# Mutating a nanobody against a MurR/RpiR family regulator

A glutamate projected from a helix in the middle of the binding site, with leucines to one side and a loop tyrosine to the other. The site belonged to a MurR/RpiR family transcriptional regulator from Alcaligenes, and the binder was a 120-residue nanobody. All structures here were computed, and every verdict on binding was drawn from those models rather than from measurement.

Target sequence: MVTTKRTRRISPEAESPRSTPQAMLARIRSLLLTMGVASQRIGEFVINYPAEVVHMSVSEVAERTQCSEGSVVGFCKLLGATGFQQLKISLAQQIVQPVQ

Starting nanobody: QVQLQESGGGLVQAGGSLRLSCAASGSTFRILNAGWYRQAPGKQRELVAHSYSVGITDYADSVKGRFTISRDNAKNTVYLQMNSLKPEDTAVYYCNAKILILSGSEYNYWGQGTQVTVSS

Computed backbone of the complex, before any changes:
Amino acid sequence: MVTTKRTRRISPEAESPRSTPQAMLARIRSLLLTMGVASQRIGEFVINYPAEVVHMSVSEVAERTQCSEGSVVGFCKLLGATGFQQLKISLAQQIVQPVQ
Amino acid sequence: QVQLQESGGGLVQAGGSLRLSCAASGSTFRILNAGWYRQAPGKQRELVAHSYSVGITDYADSVKGRFTISRDNAKNTVYLQMNSLKPEDTAVYYCNAKILILSGSEYNYWGQGTQVTVSS
């Protein structure tokens, strides 16, 4: 977790959340049970193996989760990523910093 | 919130088979990964099999080729098929699961155990 150094405006409801971006894995966990079955399989895999996913292609994730490549891309878009590459960048950033 | 219940243990002759089940129940949840551990009298609890994803499973060397872990997501149940059982497989078998609940929190749960006894 990282603390914003500076100059963040203090507001009643934004005490902190705005200055600390939600880690991708925490975002996946918080949304997973609202998603469809294919997305839940993909998210489960990502939660279990985030470091491995960073080194995989869309096709490899699709195969490992028994989903289509379109399902993998759709999963990324549900999370606010533009595609799988952006998801991997977000995961890699979290893996570099301790999450616990 | 979530409970795990093992079943399927019992007494079996060496060379026989048993299938253990671990049923998860509770409010909305998903099993993220799950596995089986065992403890024989006078020994520490040890890994038997733990499944993380399709094709990604850790097996203890002593059970490879004889035991198979599987999961039925529709029933929220994890299975351990045990074939070619040996007296050294005698132990209490425990289910462990990491479970995501609707809040986004993850918890590890253990069952109470089921006895497997393999007679020579």
């Amino acid at each position: 977790m990282v603390t914003t150094k500076r100059t963040r405006r203090i507001s009643p409801e934004a005490e902190s959340p705005r200055s600390t971006p939600q880690a991708m894995l925490a975002r996946i966990r918080s949304l997973l049970l609202t998603m469809g079955v294919a997305s839940q399989r993909i998210g489960e895999f990502v939660i279990n193996y985030p470091a491995e996913v960073v080194h995989m292609s869309v096709s490899e994730v699709a195969e490992r989760t028994q989903c289509s490549e379109g399902s993998v891309v759709g999963f990324c878009k549900l999370l606010g990523a533009t595609g799988f590459q952006q998801l991997k960048i977000s995961l890699a950033q979290q893996i570099v910093q301790p999450v616990q | 919130q979530v409970q795990l219940q093992e079943s399927g243990g019992g007494l079996v002759q060496a060379g026989g088979s048993l299938r253990l089940s671990c049923a998860a129940s509770g409010s909305t949840f998903r099993i993220l990964n799950a596995g089986w551990y065992r403890q024989a009298p006078g020994k520490q609890r040890e890994l038997v099999a733990h499944s993380y994803s399709v094709g990604i499973t850790d097996y203890a060397d002593s059970v490879k080729g004889r035991f198979t872990i599987s999961r039925d997501n529709a029933k929220n149940t994890v299975y351990l098929q045990m074939n070619s059982l040996k007296p050294e497989d005698t132990a209490v078998y425990y289910c462990n699961a990491k479970i995501l609940i609707l809040s986004g929190s993850e918890y590890n749960y253990w069952g109470q155990g089921t006895q497997v006894t393999v007679s020579s």

Residues are numbered sequentially along each chain, not by an antibody scheme. In the starting model, the target's Glu44 formed salt bridges with the nanobody's Arg30 in CDR1 and Arg71 in the framework. CDR2 lay by target Phe45, Asn48, Tyr49 and Gln66, while CDR3 covered target Arg29, Leu32 and Leu33. Each step mutated the best nanobody so far, called the reference, and was compared with it.

## Step 1: p.Phe29Leu/p.Val54Leu/p.Ile56Asp

Predicted affinity fell sharply with p.Phe29Leu/p.Val54Leu/p.Ile56Asp. In the reference, Phe29 of CDR1 had grazed target Leu33, while Val54 and Ile56 of CDR2 rested on target Gln66 and Tyr49. The variant could not be placed reliably, and no single mutation could be blamed.

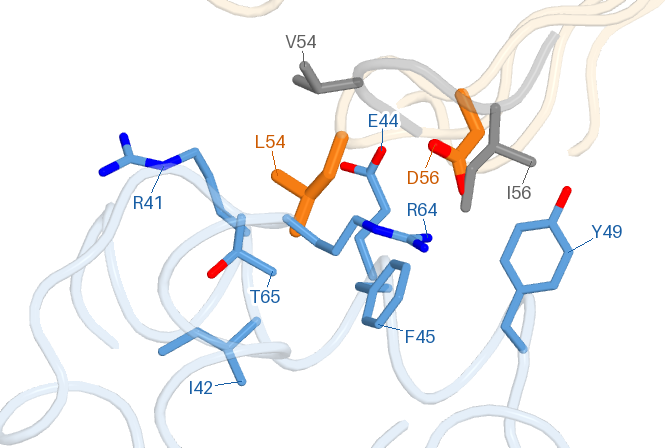
Mutations p.Val54Leu/p.Ile56Asp laid onto the reference pose near target Phe45, Tyr49 and Arg64, with old side chains gray, new ones orange and target residues blue. Here and below, any dashes link polar atoms that lie close in one sampled model; the text counts only contacts that most of the models share.

## Step 2: p.Leu102Ile

The CDR3 mutation p.Leu102Ile left predicted affinity essentially unchanged. Isoleucine lay against target Leu33 as leucine had, suggesting that either aliphatic shape suited this hydrophobic spot. The reference kept leucine.

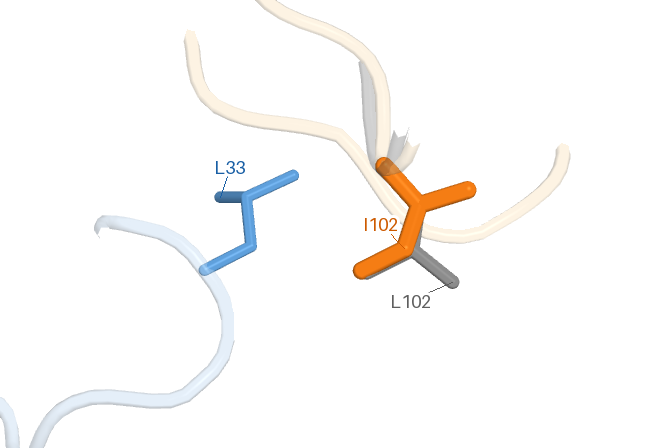
Mutation p.Leu102Ile beside target Leu33.

## Step 3: p.Glu106Ser

With p.Glu106Ser in CDR3, predicted affinity decreased. The glutamate had lain along target Arg29 and formed a salt bridge with it, whereas the short, neutral serine made no lasting contact. Losing that charge pair was the likely cost.

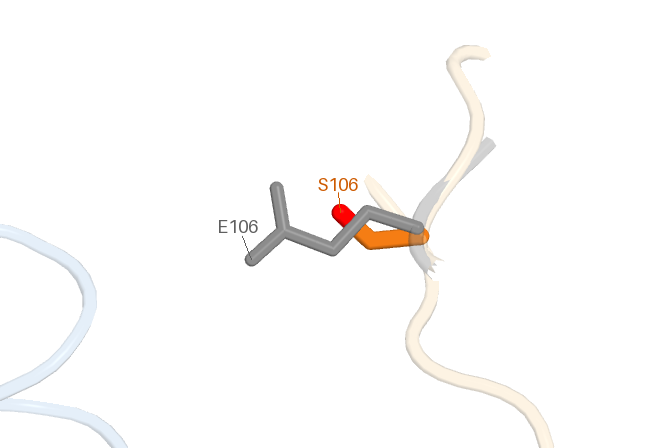
Mutation p.Glu106Ser, with the old binder laid onto the new pose and no target residue near enough to draw.

## Step 4: p.Arg30Asp

The charge reversal p.Arg30Asp was expected to hurt badly, and gave no dependable pose. This CDR1 arginine had hydrogen-bonded to target Gln40, rested against it and paired with Glu44. Aspartate probably lacked the reach for the glutamine and repelled the glutamate.

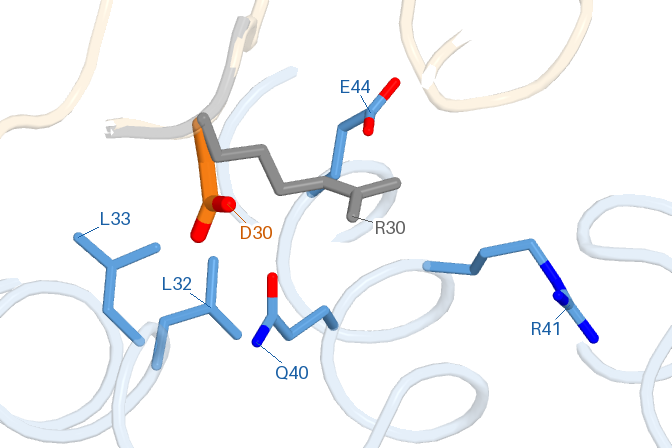
Mutation p.Arg30Asp laid onto the reference pose near target Gln40, Arg41 and Glu44.

## Step 5: p.Asn33Arg/p.Tyr52Ile/p.Ser53Asp

Predicted affinity rose with p.Asn33Arg/p.Tyr52Ile/p.Ser53Asp, which became the reference. In CDR2, Ser53 had touched target Phe45; Asp53 instead formed a salt bridge with target Arg41 and a backbone hydrogen bond to Glu44, despite approaching that residue's like charge. The nanobody's Val54 moved from target Gln66 to Arg41 and Thr65.

Ile52 stayed against target Tyr49, but in this model neither it nor Arg33 of CDR1 retained its predecessor's hydrogen bond to target Asn48. The new charge pair may have contributed, although no mutation was tested alone.

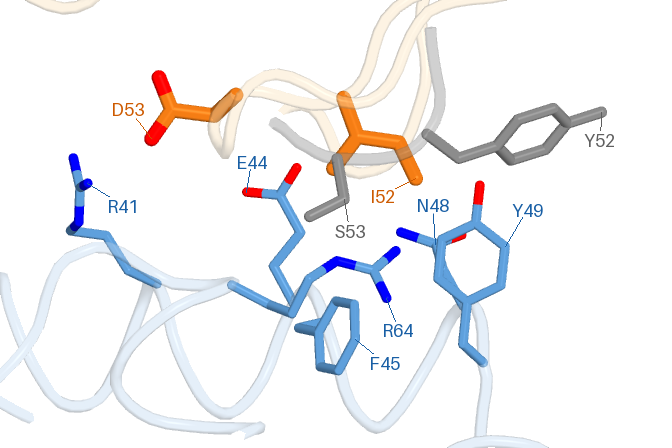
Mutations p.Tyr52Ile/p.Ser53Asp near target Arg41, Glu44, Asn48 and Tyr49.

## Step 6: p.Leu102Tyr

Introducing p.Leu102Tyr lowered predicted affinity. Tyrosine only brushed target Leu33, and the nanobody's Leu32 lost its contact with target Glu44. The bulky ring seemed to fit less well than either aliphatic side chain.

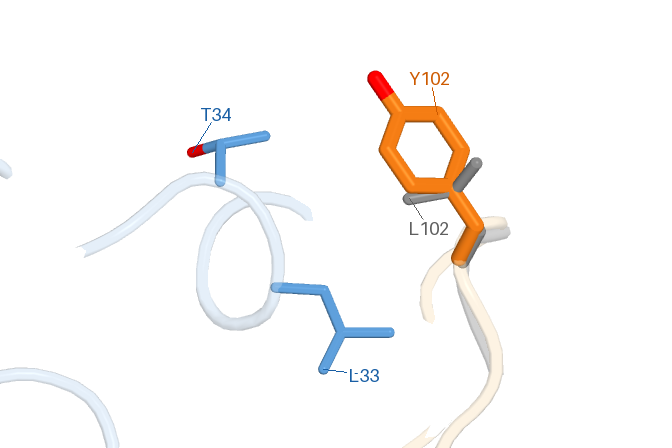
Mutation p.Leu102Tyr near target Leu33 and Thr34.

## Step 7: p.Leu32Gly

Predicted affinity fell steeply with p.Leu32Gly, and the pose became uncertain. The CDR1 leucine had sat against target Glu44 and Ile47, its backbone hydrogen-bonded to Asn48. Glycine removed that nonpolar bulk and may also have loosened the backbone.

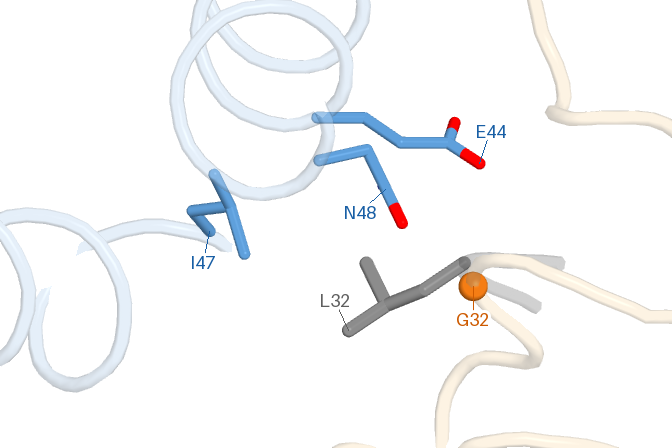
Mutation p.Leu32Gly near target Glu44, Ile47 and Asn48.

## Step 8: p.Ile31Val

The conservative CDR1 mutation p.Ile31Val was expected to hurt. Both side chains merely skimmed target Glu44, so the contacts did not explain the loss.

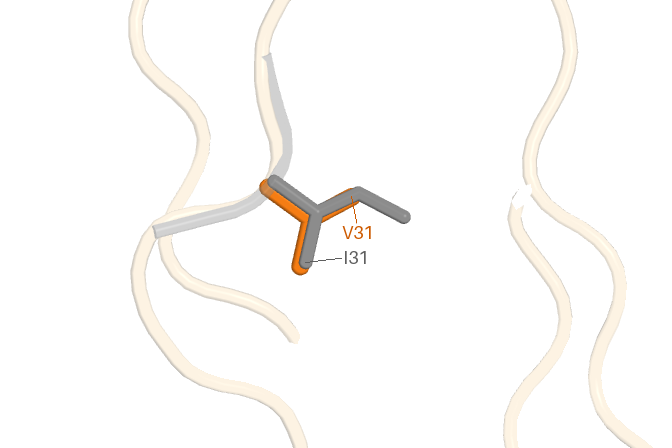
Mutation p.Ile31Val, with no target residue near enough to draw.

## Step 9: p.Phe29Met/p.Ile31Lys/p.Ile52Tyr

Under p.Phe29Met/p.Ile31Lys/p.Ile52Tyr, predicted affinity decreased greatly and no trustworthy complex emerged. The nanobody's Phe29 and Ile31 had been marginal to the interface, while Ile52 lay against target Tyr49. Since tyrosine at 52 had been accommodated in the starting design, suspicion fell more on the CDR1 changes, without proof.

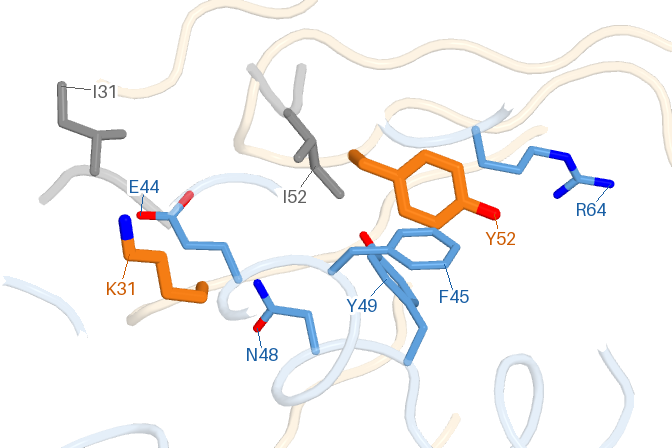
Mutations p.Ile52Tyr/p.Ile31Lys near target Glu44, Asn48 and Tyr49.

## Step 10: p.Leu100Met

A large fall in predicted affinity followed p.Leu100Met in CDR3. Leucine had touched target Arg29, Leu32 and Leu33, and methionine missed the last. The nanobody's Leu32 also left target Ile47, while its Ile56 reached target Arg64. These modest changes hardly accounted for the fall; a flexible, unbranched chain may have filled the patch poorly.

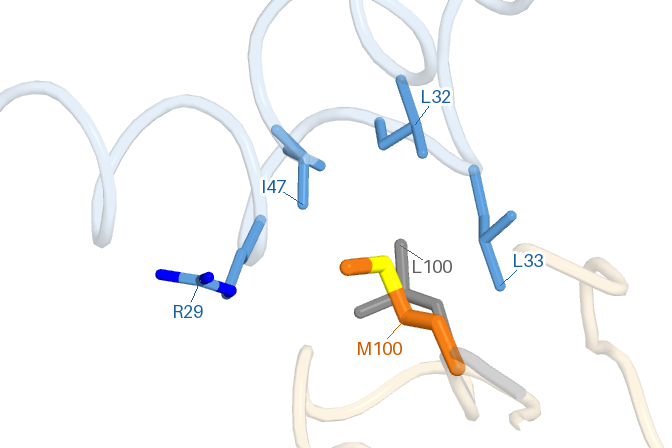
Mutation p.Leu100Met near target Arg29, Leu32, Leu33 and Ile47.

## Step 11: p.Leu32Asp/p.Ile56Glu/p.Leu100Phe

The combination p.Leu32Asp/p.Ile56Glu/p.Leu100Phe was expected to hurt severely, and could not be positioned with confidence. It put an acid where leucine had met target Glu44 and Ile47, another where isoleucine had met Phe45 and Tyr49, and a ring on the Arg29 patch. Repulsion from Glu44 was one plausible cause among several.

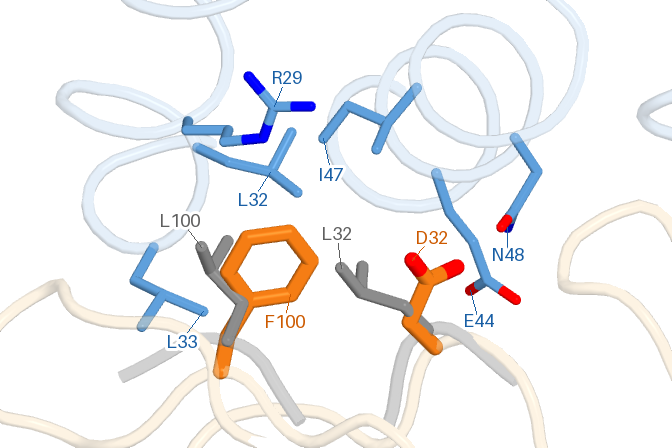
Mutations p.Leu100Phe/p.Leu32Asp laid onto the reference pose near target Arg29, Leu32, Glu44 and Ile47.

## Step 12: p.Ile31Asn

Predicted affinity dropped heavily with p.Ile31Asn, leaving the pose unresolved. The isoleucine had scarcely reached target Glu44. Its sensitivity to both valine and asparagine suggested an indirect role, perhaps as a hydrophobic support for CDR1.

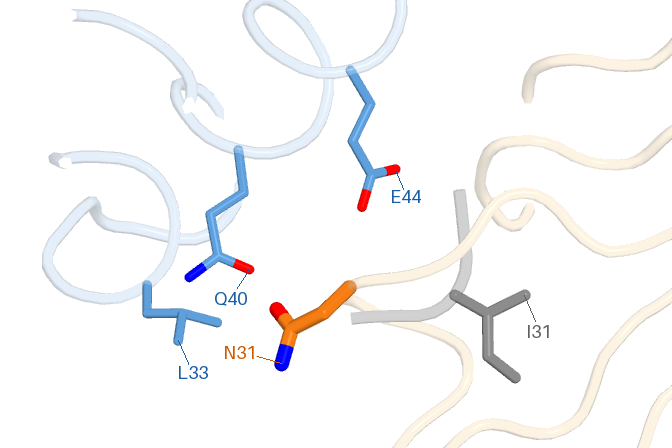
Mutation p.Ile31Asn near target Leu33, Gln40 and Glu44.

## Step 13: p.Leu100Ile

The mutation p.Leu100Ile increased predicted affinity and was carried forward. The pose shifted, and isoleucine contacted target Arg29 and Leu32 but not Leu33. Methionine had touched the same residues, so the contacts could not explain their opposite outcomes. The more rigid, β-branched side chain may have seated CDR3 better.

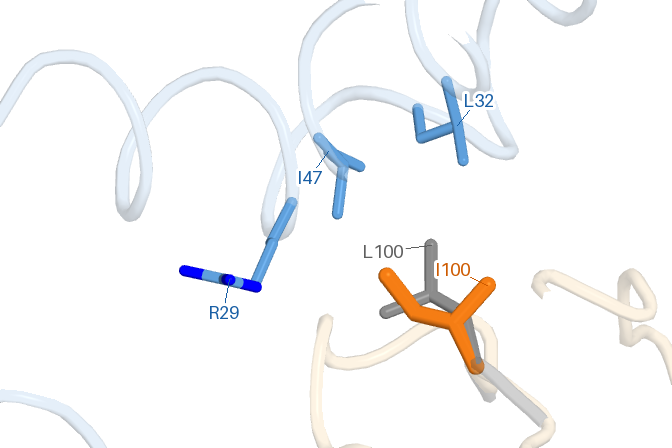
Mutation p.Leu100Ile near target Arg29, Leu32 and Ile47, with the old binder laid onto the new pose.

## Step 14: p.Arg30Pro/p.Asp53Arg/p.Glu106Asp

With p.Arg30Pro/p.Asp53Arg/p.Glu106Asp, predicted affinity fell a long way and no reliable pose remained. Proline could not reproduce the arginine's bonds to target Gln40 and Glu44. Position 53, which had lain against Glu44, reversed its charge, and the acid paired with target Arg29 was shortened. Any of these could have contributed.

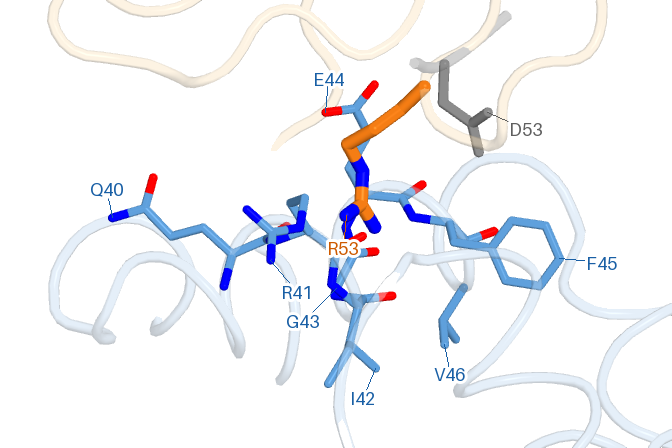
Mutation p.Asp53Arg laid onto the reference pose near target Arg41, Glu44 and Phe45.

## Step 15: p.Phe29Leu/p.Asp53Ser/p.Ile56Asp

The set p.Phe29Leu/p.Asp53Ser/p.Ile56Asp was expected to help and became the reference. Asp53, by then without its salt bridge, had sat close to the like charge of target Glu44. In a shifted pose, Ser53 and Asp56 each lay against target Tyr49 and hydrogen-bonded to it, whereas Ile56 had made only nonpolar contact with Phe45 and Tyr49. The nanobody's Leu29 still only grazed target Leu33, and its Leu32 left target Ile47.

Relieved repulsion and polar pairing with the tyrosine plausibly explained the gain. Both p.Phe29Leu and p.Ile56Asp had appeared in step 1, so that loss probably reflected p.Val54Leu or the different background.

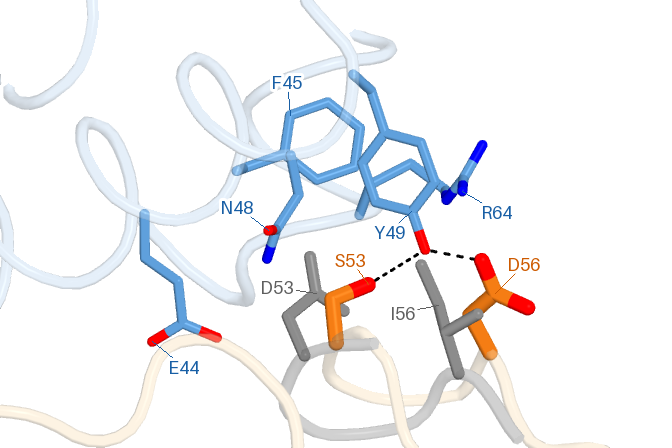
Mutations p.Asp53Ser/p.Ile56Asp near target Glu44, Phe45 and Tyr49.

## Step 16: p.Thr28Val/p.Arg33Ala/p.Ile52Arg

Predicted affinity decreased sharply with p.Thr28Val/p.Arg33Ala/p.Ile52Arg, and the complex could not be modelled with confidence. Thr28 of CDR1 had rested on target Leu33. In the reference, Arg33 and the backbone of Ile52 hydrogen-bonded to target Asn48, and Ile52 also lay against Asn48 and Tyr49. Disruption around the asparagine was a possible cause.

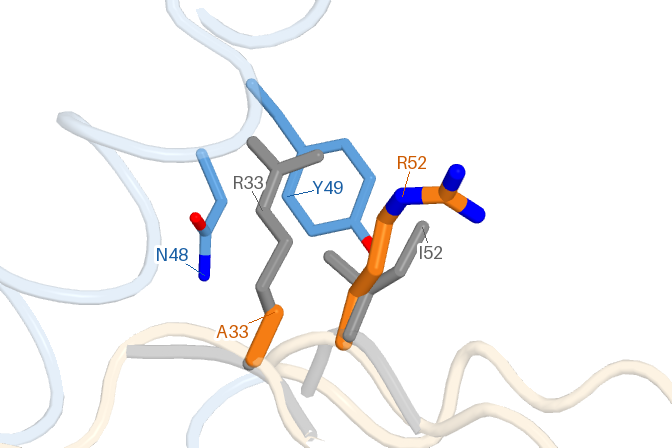
Mutations p.Ile52Arg/p.Arg33Ala laid onto the reference pose near target Asn48 and Tyr49.

## Step 17: p.Arg30Tyr/p.Ile52Tyr/p.Asp56Asn

Combining p.Arg30Tyr/p.Ile52Tyr/p.Asp56Asn lowered predicted affinity. Tyr30 touched target Leu32, Gln40 and Glu44, but replaced the salt bridge with a hydrogen bond and lost the bond to Gln40. Tyr52 and Asn56 kept their hydrogen bonds to target Asn48 and Tyr49, respectively, while losing close packing. New contacts of the nanobody's Leu32 with target Ile47, and of Val54 with target Arg41, apparently did not compensate.

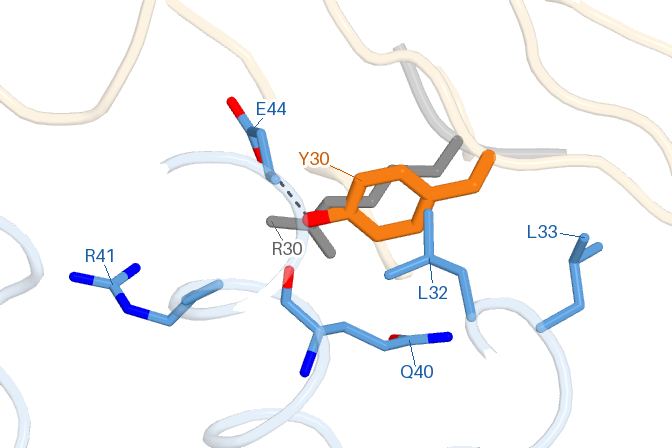
Mutation p.Arg30Tyr near target Leu32, Gln40 and Glu44.

## Step 18: p.Arg30Leu/p.Arg33Asn/p.Asp56Asn

For p.Arg30Leu/p.Arg33Asn/p.Asp56Asn, predicted affinity fell substantially. Leu30 lay against target Leu32, Leu33 and Gln40 but made no polar bonds. Asn33 kept the hydrogen bond to target Asn48, and Asn56 redirected its own from target Tyr49 to Arg64.

Elsewhere, the nanobody's Leu32 exchanged target Glu44 for Ile47, Ile100 gained target Leu33, and Ser53 lost its packing against target Tyr49. The result again suggested that nonpolar contact could not replace Arg30's charge, though the accompanying mutations left room for doubt.

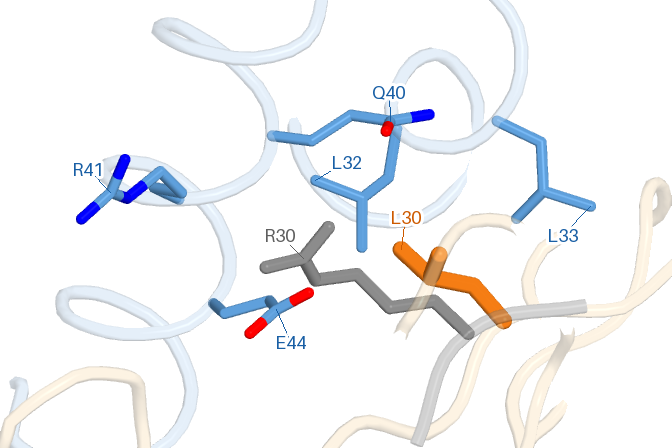
Mutation p.Arg30Leu near target Leu32, Leu33, Gln40 and Glu44.

## Step 19: p.Leu32Tyr/p.Asp56Ser/p.Gly104Ser

The mutations p.Leu32Tyr/p.Asp56Ser/p.Gly104Ser were expected to hurt greatly, and yielded no credible pose. They enlarged the residue lying against target Glu44, shortened a partner of target Tyr49, and added a side chain where CDR3 skirted target Arg29 and Ser30. Crowding at nanobody position 32 was possible but was not isolated.

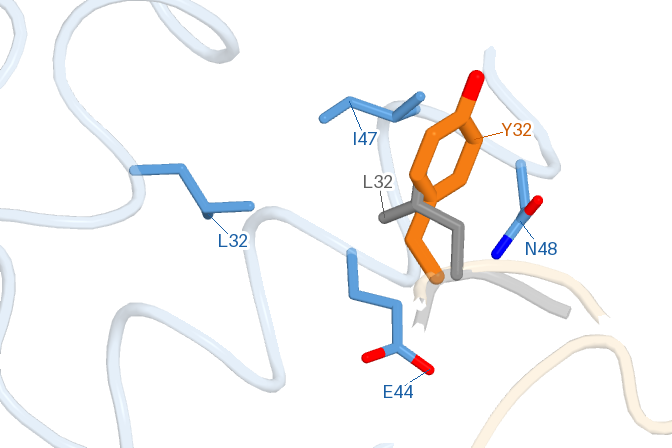
Mutation p.Leu32Tyr near target Glu44, Ile47 and Asn48.

## The resulting nanobody

The best design was the one from step 15, with a confidently modelled interface and a predicted affinity far above that of the start. It carried p.Phe29Leu/p.Asn33Arg/p.Tyr52Ile/p.Ile56Asp/p.Leu100Ile, position 53 having returned to serine.

Final nanobody: QVQLQESGGGLVQAGGSLRLSCAASGSTLRILRAGWYRQAPGKQRELVAHSISVGDTDYADSVKGRFTISRDNAKNTVYLQMNSLKPEDTAVYYCNAKIIILSGSEYNYWGQGTQVTVSS

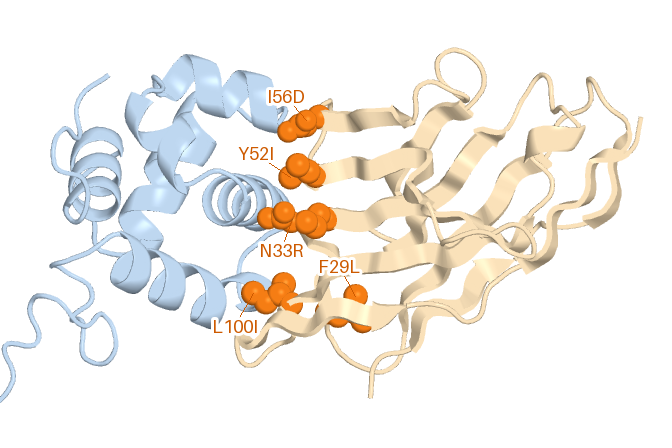
The final complex, with the target pale blue, the binder pale orange and side chains that differ from the start as orange spheres.

## What the predictions favored

At the centre, the predictions favored positive charge facing target Glu44, supplied by the nanobody's Arg71 and by Arg30, which also bonded to target Gln40. They favored leucine at nanobody position 32, its backbone bonded to target Asn48, and isoleucine beside it at 31, despite little direct contact.

Around target Asn48 and Tyr49, the preferred arrangement combined a hydrogen-bonding side chain at nanobody position 33, isoleucine at 52, and small polar residues, Ser53 and Asp56, against the tyrosine. These choices were supported only in combination.

The patch of target Arg29, Leu32 and Leu33 was best served by branched aliphatic side chains, isoleucine at nanobody position 100 and leucine or isoleucine at 102, with Glu106 pairing with the arginine.

The predictions argued against replacing the nanobody's Arg30, especially with an acid, and against glycine at 32, valine or asparagine at 31, methionine at 100, tyrosine at 102 and serine at 106.